How does a small protein grip a surface where greasy side chains sit among long, flexible, charged ones? It has to cover the nonpolar atoms while leaving each charge either water or a partner. That is the problem posed by this site on the MOSC domain of molybdenum cofactor sulfurase from Bombyx mori.

Target sequence: LRLIRQSSNDNRSLKKKKDEDKKLLSLSNQAQYLLINKATVKWLSEKIKDPLFTDDLNHLTDRFRGNLIIEMEQELLEREWHSVIIGNHEFKVEGQCPRCQMVCIDQQTGEKTVEPLRTIAEQFGGKLRFGIYLSYVGTVNKSDDRTLKTYSPIKAI

The starting design, a 64-residue minibinder: QENYAVYEVWAFDKKDKMIVDKEFVGKDAEKETDAFIKELKKKKDFKHYDVFIFGPGGDQYYIN

In silico complex, binder last:
């Protein structure tokens, strides 16, 4: 699932027509969502200072395998959230995602890199956590609409 | 039916080049991993390595 941009979780291209950047996704109360804020990814890439990541922010973003990719105006905001409303849809924050060696393996080439784990450890007191888990609560207006659209506004507490 | 553990040791030099990519498998994997790390710590350049140890009991790291 993607909020602002198409994610790598669905490798099929959608045809582009009028309103073609919108993608309608069906939300489930049973699914786990992993939210990645691209502003935080950009901040992380600047701490890493490696052209592999600074020249290709989508590469670094994809290392984290999120299924809800958002872009806030400021980094690290999502780490403080307890709930978030995306469009008309409310999510509960279940915690931060622990990360393992898989984020350090290029999914296309298999190359093993010291980053991003080294910088995550340095920046977060040795805790290897990046991204937040969400569970879907429902709509704020009690509708049965379970569709998530790109470019939806985001409000968080 | 043997219980096997898998440990991986990665080490990167100060230029971020991978210099160790070792796997230890089997009933002696933890012991072999510990011995390998002990020898790695004796190297004069160890203070410049970033070392990651991945295993069933949790992950360990030396970030220099």

All structures and binding effects described here are computed, and none has been measured. Each candidate mutates the baseline, the best binder so far, and is compared with it.

## Candidate 1: F12→Y + D50→N

The binder's F12, on strand 1, rests against target T113 and V114, while its D50, on strand 3, forms a salt bridge with target R118. What happens when one gains a hydroxyl and the other loses its charge?

Result: The modelled interface deteriorates sharply, and no reliable binding arrangement emerges. Without contacts to inspect, neither mutation can be singled out.

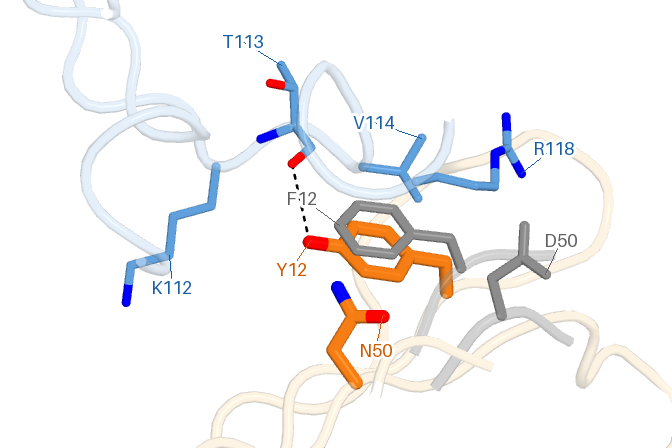
F12→Y + D50→N, with old side chains in gray, new ones in orange and target K112, T113, V114 and R118 in blue. Only one of the repeated predictions is pictured each time, with dashes for its possible hydrogen bonds; only those that persist from model to model count as bonds in the text.

## Candidate 2: D50→L + F54→S

On strand 3, binder D50 pairs with target R118 and binder F54 touches target Q101. What if the first becomes greasy and the second small and polar?

Result: This is expected to be a weaker binder. It shifts position, with L50 meeting target V114 and S54 finding no steady partner. Binder F52 trades target V114 and R118 for Q101, so disturbed packing may be the cost.

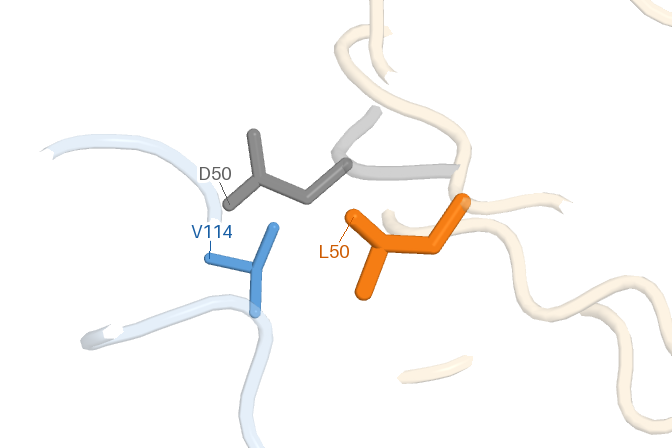
D50→L beside target V114, with the old binder laid onto the new pose.

## Candidate 3: D50→M + F52→D + F54→N

Between those same two positions, binder F52 lies against target V114, L117 and R118. How does the design fare with all three replaced?

Result: Predicted affinity is about unchanged, and the baseline stays. In a shifted pose, M50 touches target V114 and makes a backbone hydrogen bond to Q101, D52 meets target C100 and Q101, and N54 is idle. The new arrangement may compensate for the lost rings.

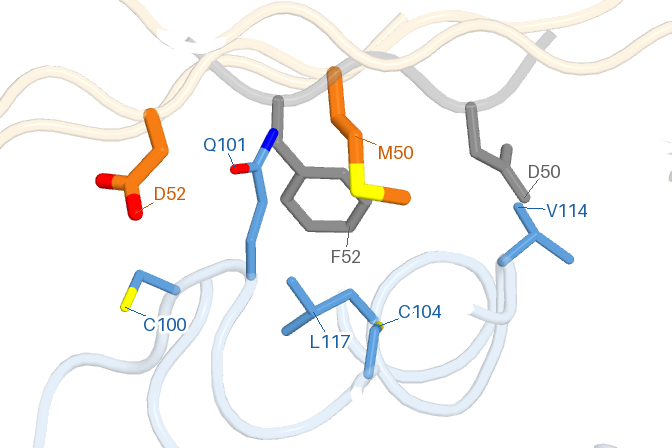
D50→M + F52→D near target C100, Q101 and V114, with the old binder laid onto the new pose.

## Candidate 4: E8→F + Q60→A

Binder E8, on strand 1, hydrogen-bonds to target Q101, while Q60, on strand 4, has no lasting contact. What comes of making both nonpolar?

Result: The modelled interface improves greatly, making this the baseline. F8 only grazes target Q101, but A60 settles against target L128. A methyl group plausibly suits that leucine better than a long polar side chain, though the two mutations are not separated here.

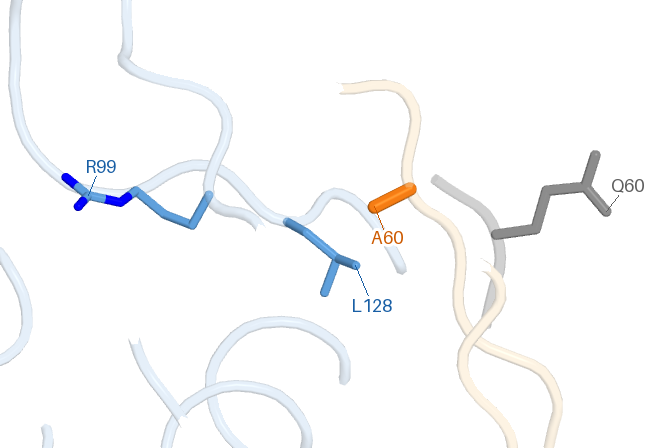
Q60→A near target R99 and L128, with the old binder laid onto the new pose.

## Candidate 5: D16→Y + D50→E

The binder's loop residue D16 and its D50 both touch target V114 and form salt bridges with R118. How do a ring and a longer acid compare?

Result: Expected affinity holds about level, and neither mutation is kept. Both salt bridges vanish, but both new residues lie against V114 and R118, and Y16 hydrogen-bonds to that arginine. These contacts may substitute for charge pairing.

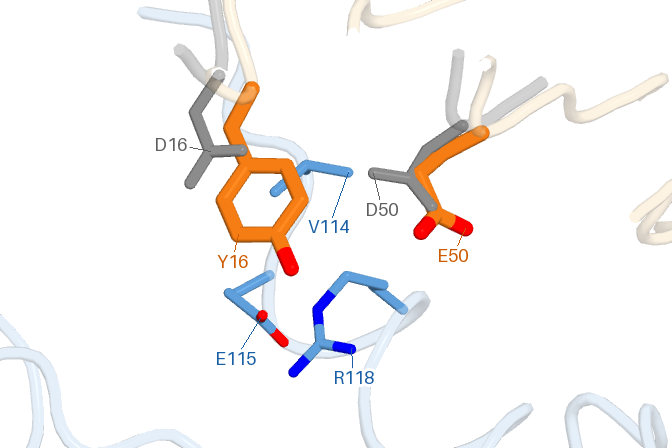
D16→Y + D50→E with target V114, E115 and R118.

## Candidate 6: D50→W + A60→I

Binder D50 sits against target V114 and R118, and binder A60 against target L128. What does extra bulk do at both spots?

Result: The pair is expected to reduce affinity severely, and the binder has no dependable placement. Crowding is a reasonable guess, but there are no contacts to confirm it.

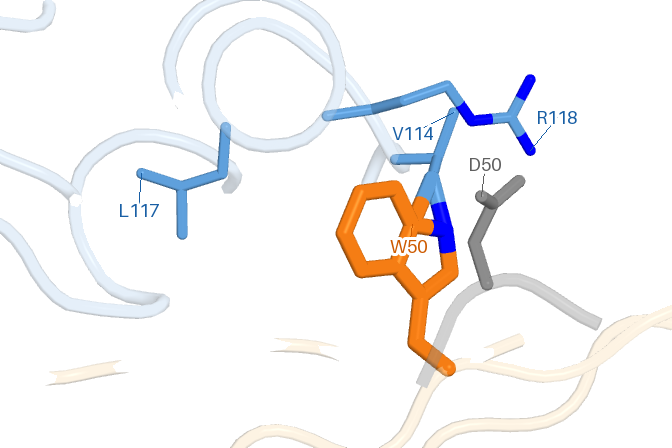
D50→W with target V114, L117 and R118.

## Candidate 7: W10→V + F54→S + Y62→F

On strand 1, binder W10 spans target Q101, C104, I105 and K112. Binder F54 covers target C100, Q101 and L117, and Y62, on strand 4, touches target A121. What follows from removing two aromatic side chains and a hydroxyl?

Result: A far weaker binder is predicted, with no trustworthy pose. Lost nonpolar surface is a likely cause, although each mutation's share is unknown.

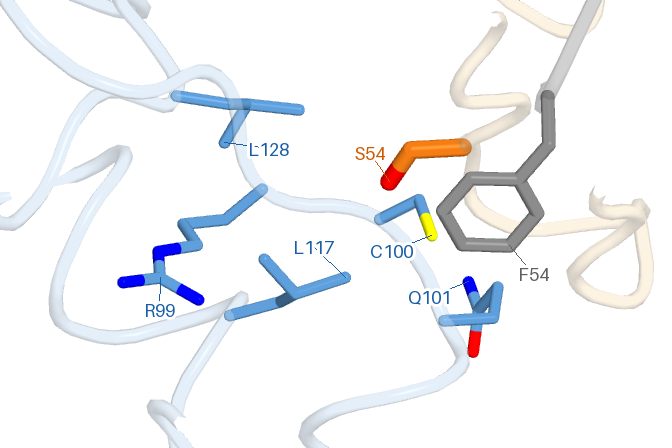
F54→S with target R99, C100, Q101, L117 and L128.

## Candidate 8: F12→W + D16→E + M18→W

Binder F12 lies along target K112, T113 and V114. In the binder's loop, D16 pairs with target R118 and M18 touches target K112. What if all three grow?

Result: The modelled interface deteriorates markedly. The new residues keep those partners, but E16 approaches the like-charged target E115. Binder W10 also loses target C104, and binder D50 and F52 lose target V114. Repulsion and displaced packing could both contribute.

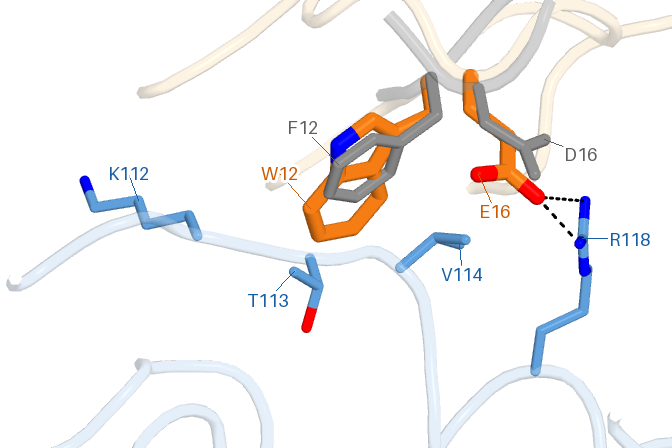
F12→W + D16→E with target K112, T113, V114 and R118.

## Candidate 9: A60→F + Y61→I

On strand 4, binder A60 rests on target L128, which binder Y61 only brushes. What if the aromatic ring comes one position earlier?

Result: Expected affinity falls steeply. F60 reaches target K127 and L128, but I61 has no stable contact, binder F52 loses target V114, and binder D50 nears the acidic target E122. A large residue at 60 may unsettle the neighbouring strand's fit.

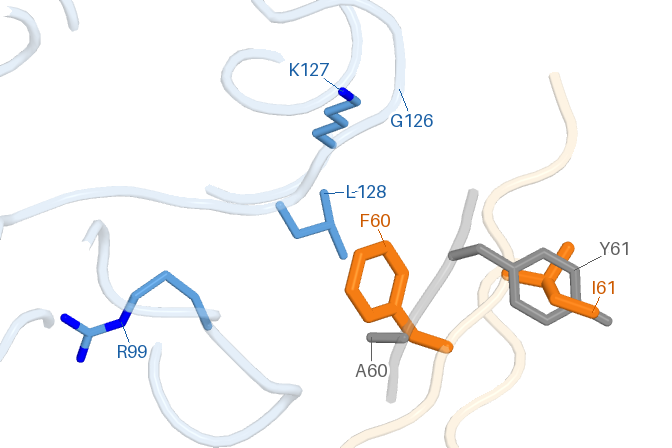
A60→F + Y61→I with target R99, G126, K127 and L128.

## Candidate 10: D16→R + D50→S + Y61→E

Binder D16 and D50 both pair with target R118, while binder Y61 skims target L128. How does redistributing the charges play out?

Result: The mutations are expected to enhance affinity slightly, and all three enter the baseline. R16 hydrogen-bonds to the backbone of target I48 and forms a salt bridge with the target's own D50. S50 touches R118, E61 still skims L128, and binder D59 pairs with target R129. The new links may just outweigh the lost bridges and the repulsion between R16 and R118.

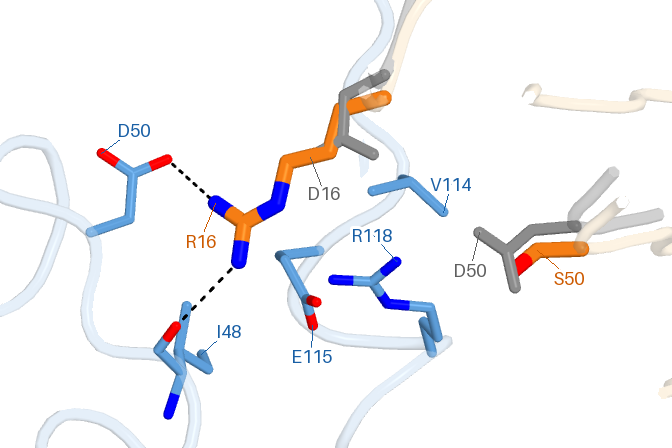
D16→R + D50→S with the target's I48, D50, V114, E115 and R118.

## Candidate 11: F8→E + D59→N

Binder F8 hardly reaches target Q101, and D59, on strand 4, pairs with target R129. What happens when the original glutamate returns and the aspartate is neutralized?

Result: The modelled interface is about as good as before, so the baseline stands. E8 regains its hydrogen bond to Q101, N59 loses the salt bridge, and binder R16 gains one with target E115. This hints that A60 matters more than F8 in candidate 4, though offsetting effects are possible.

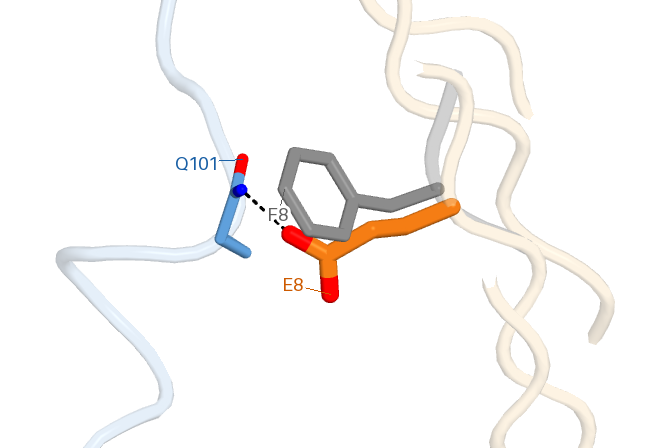
F8→E beside target Q101.

## Candidate 12: H48→D + I63→V

Neither binder H48, in a loop, nor I63, on strand 4, steadily touches the target in the baseline. Does changing them matter?

Result: The modelled interface improves slightly, and both mutations are carried forward. Neither new residue makes a lasting contact, while binder F52 loses target V114 and binder D59 loses target R129. The contacts do not explain the gain.

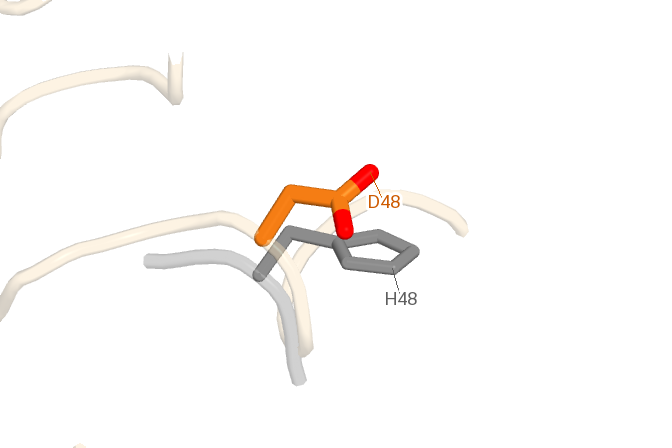
H48→D, with no target residue close enough to draw.

## Candidate 13: Y7→W + K38→A

Binder Y7, on strand 1, and K38, on helix 1, also lack steady target partners. What do a larger ring and a shorter side chain bring?

Result: Predicted affinity hardly moves, and the baseline is retained. Binder F52 regains target V114 and binder D21 nestles against target K112, but both mutated positions stay off the interface, which probably explains the tie.

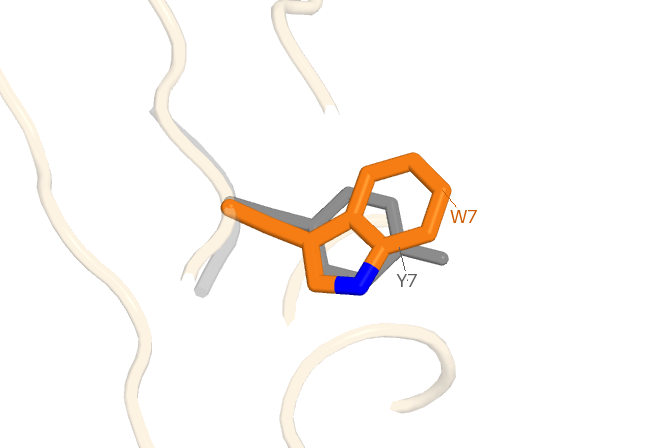
Y7→W, with no target residue near enough to show.

## Candidate 14: R16→D + G58→L + Y62→N

Binder R16 links to target I48 and D50. On strand 4, G58 grazes target C100 and Y62 covers target A121 and L128. How does a charge reversal combine with these two size changes?

Result: This is expected to be a much weaker binder. D16 returns to target R118, L58 finds no partner, and N62 only brushes target R118 and A121. Since aspartate at 16 serves earlier baselines, suspicion leans toward the strand 4 mutations.

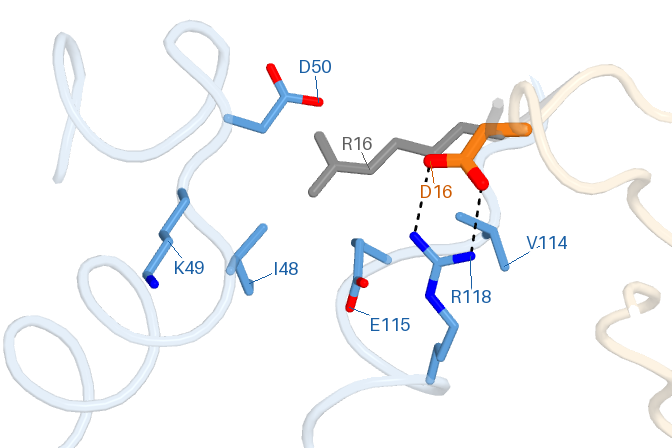
R16→D with the target's I48, D50, V114 and R118.

## Candidate 15: F8→Q + F12→L + S50→Y

Binder F8 skims target Q101, F12 lines target K112 through V114, and S50 touches target R118. What if two rings go and another appears?

Result: The modelled interface deteriorates greatly, and the binder shifts. Q8 hydrogen-bonds to Q101 and Y50 lies on V114 and R118, but L12 loses its hold, as does binder R16 on target I48 and D50. Leucine may cover the target loop poorly, or tyrosine may push the binder aside.

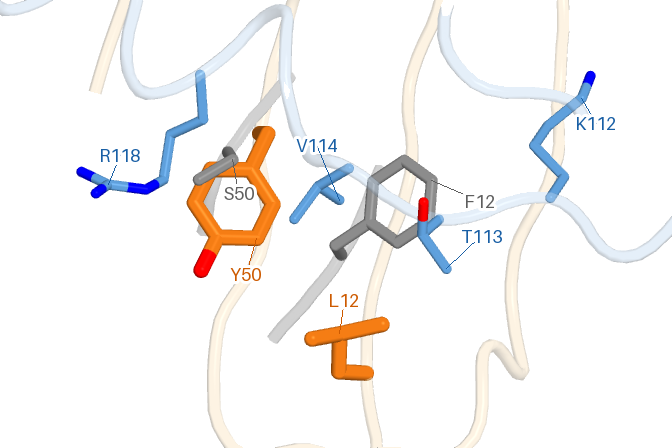
S50→Y + F12→L with target K112, T113, V114 and R118.

## Candidate 16: W10→R + Y62→L

Binder W10 rests on target Q101, I105 and K112, and binder Y62 on target A121 and L128. How do nonaromatic replacements behave?

Result: Together they are expected to reduce affinity substantially. R10 hydrogen-bonds to Q101 but loses I105 and brings positive charge near K112, while L62 makes only glancing contacts. Repulsion and thinner packing are both plausible causes.

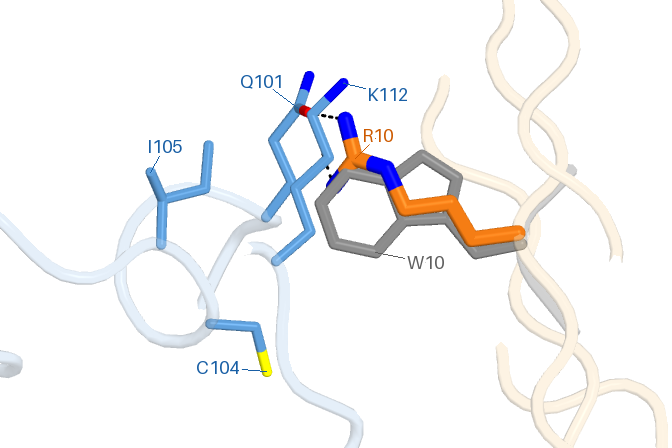
W10→R with target Q101, C104, I105 and K112.

## What this target wants

The best design is candidate 12, carrying E8→F + D16→R + H48→D + D50→S + Q60→A + Y61→E + I63→V. Its interface is modelled with confidence, and it is expected to be a far stronger binder than the start.

Final sequence: QENYAVYFVWAFDKKRKMIVDKEFVGKDAEKETDAFIKELKKKKDFKDYSVFIFGPGGDAEYVN

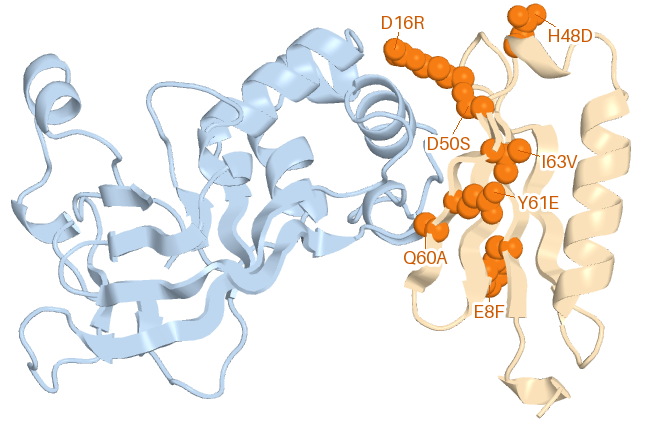
The final complex, with the target pale blue, the binder pale orange and side chains that differ from the start as orange spheres.

The predictions favor an aromatic binder face: W10 on target Q101, I105 and K112; F12 along target K112 through V114; F52 and F54 around target L117; and Y62 on target A121 and L128. Every candidate altering 10, 12 or 62 fares much worse, though always with other mutations present. The rings at 52 and 54 look more negotiable, since one shifted pose manages without them.

Around that face, the favored binder meets target K112 with M18 and an acid at 21, and reaches target I48 and D50 with arginine at 16. Small residues suit binder positions 50 and 60, and a salt bridge to target R118 appears optional. The predictions argue against aromatics at binder 50, bulk at 60 and positive charge at 10, with the caution that each lesson comes from combined mutations.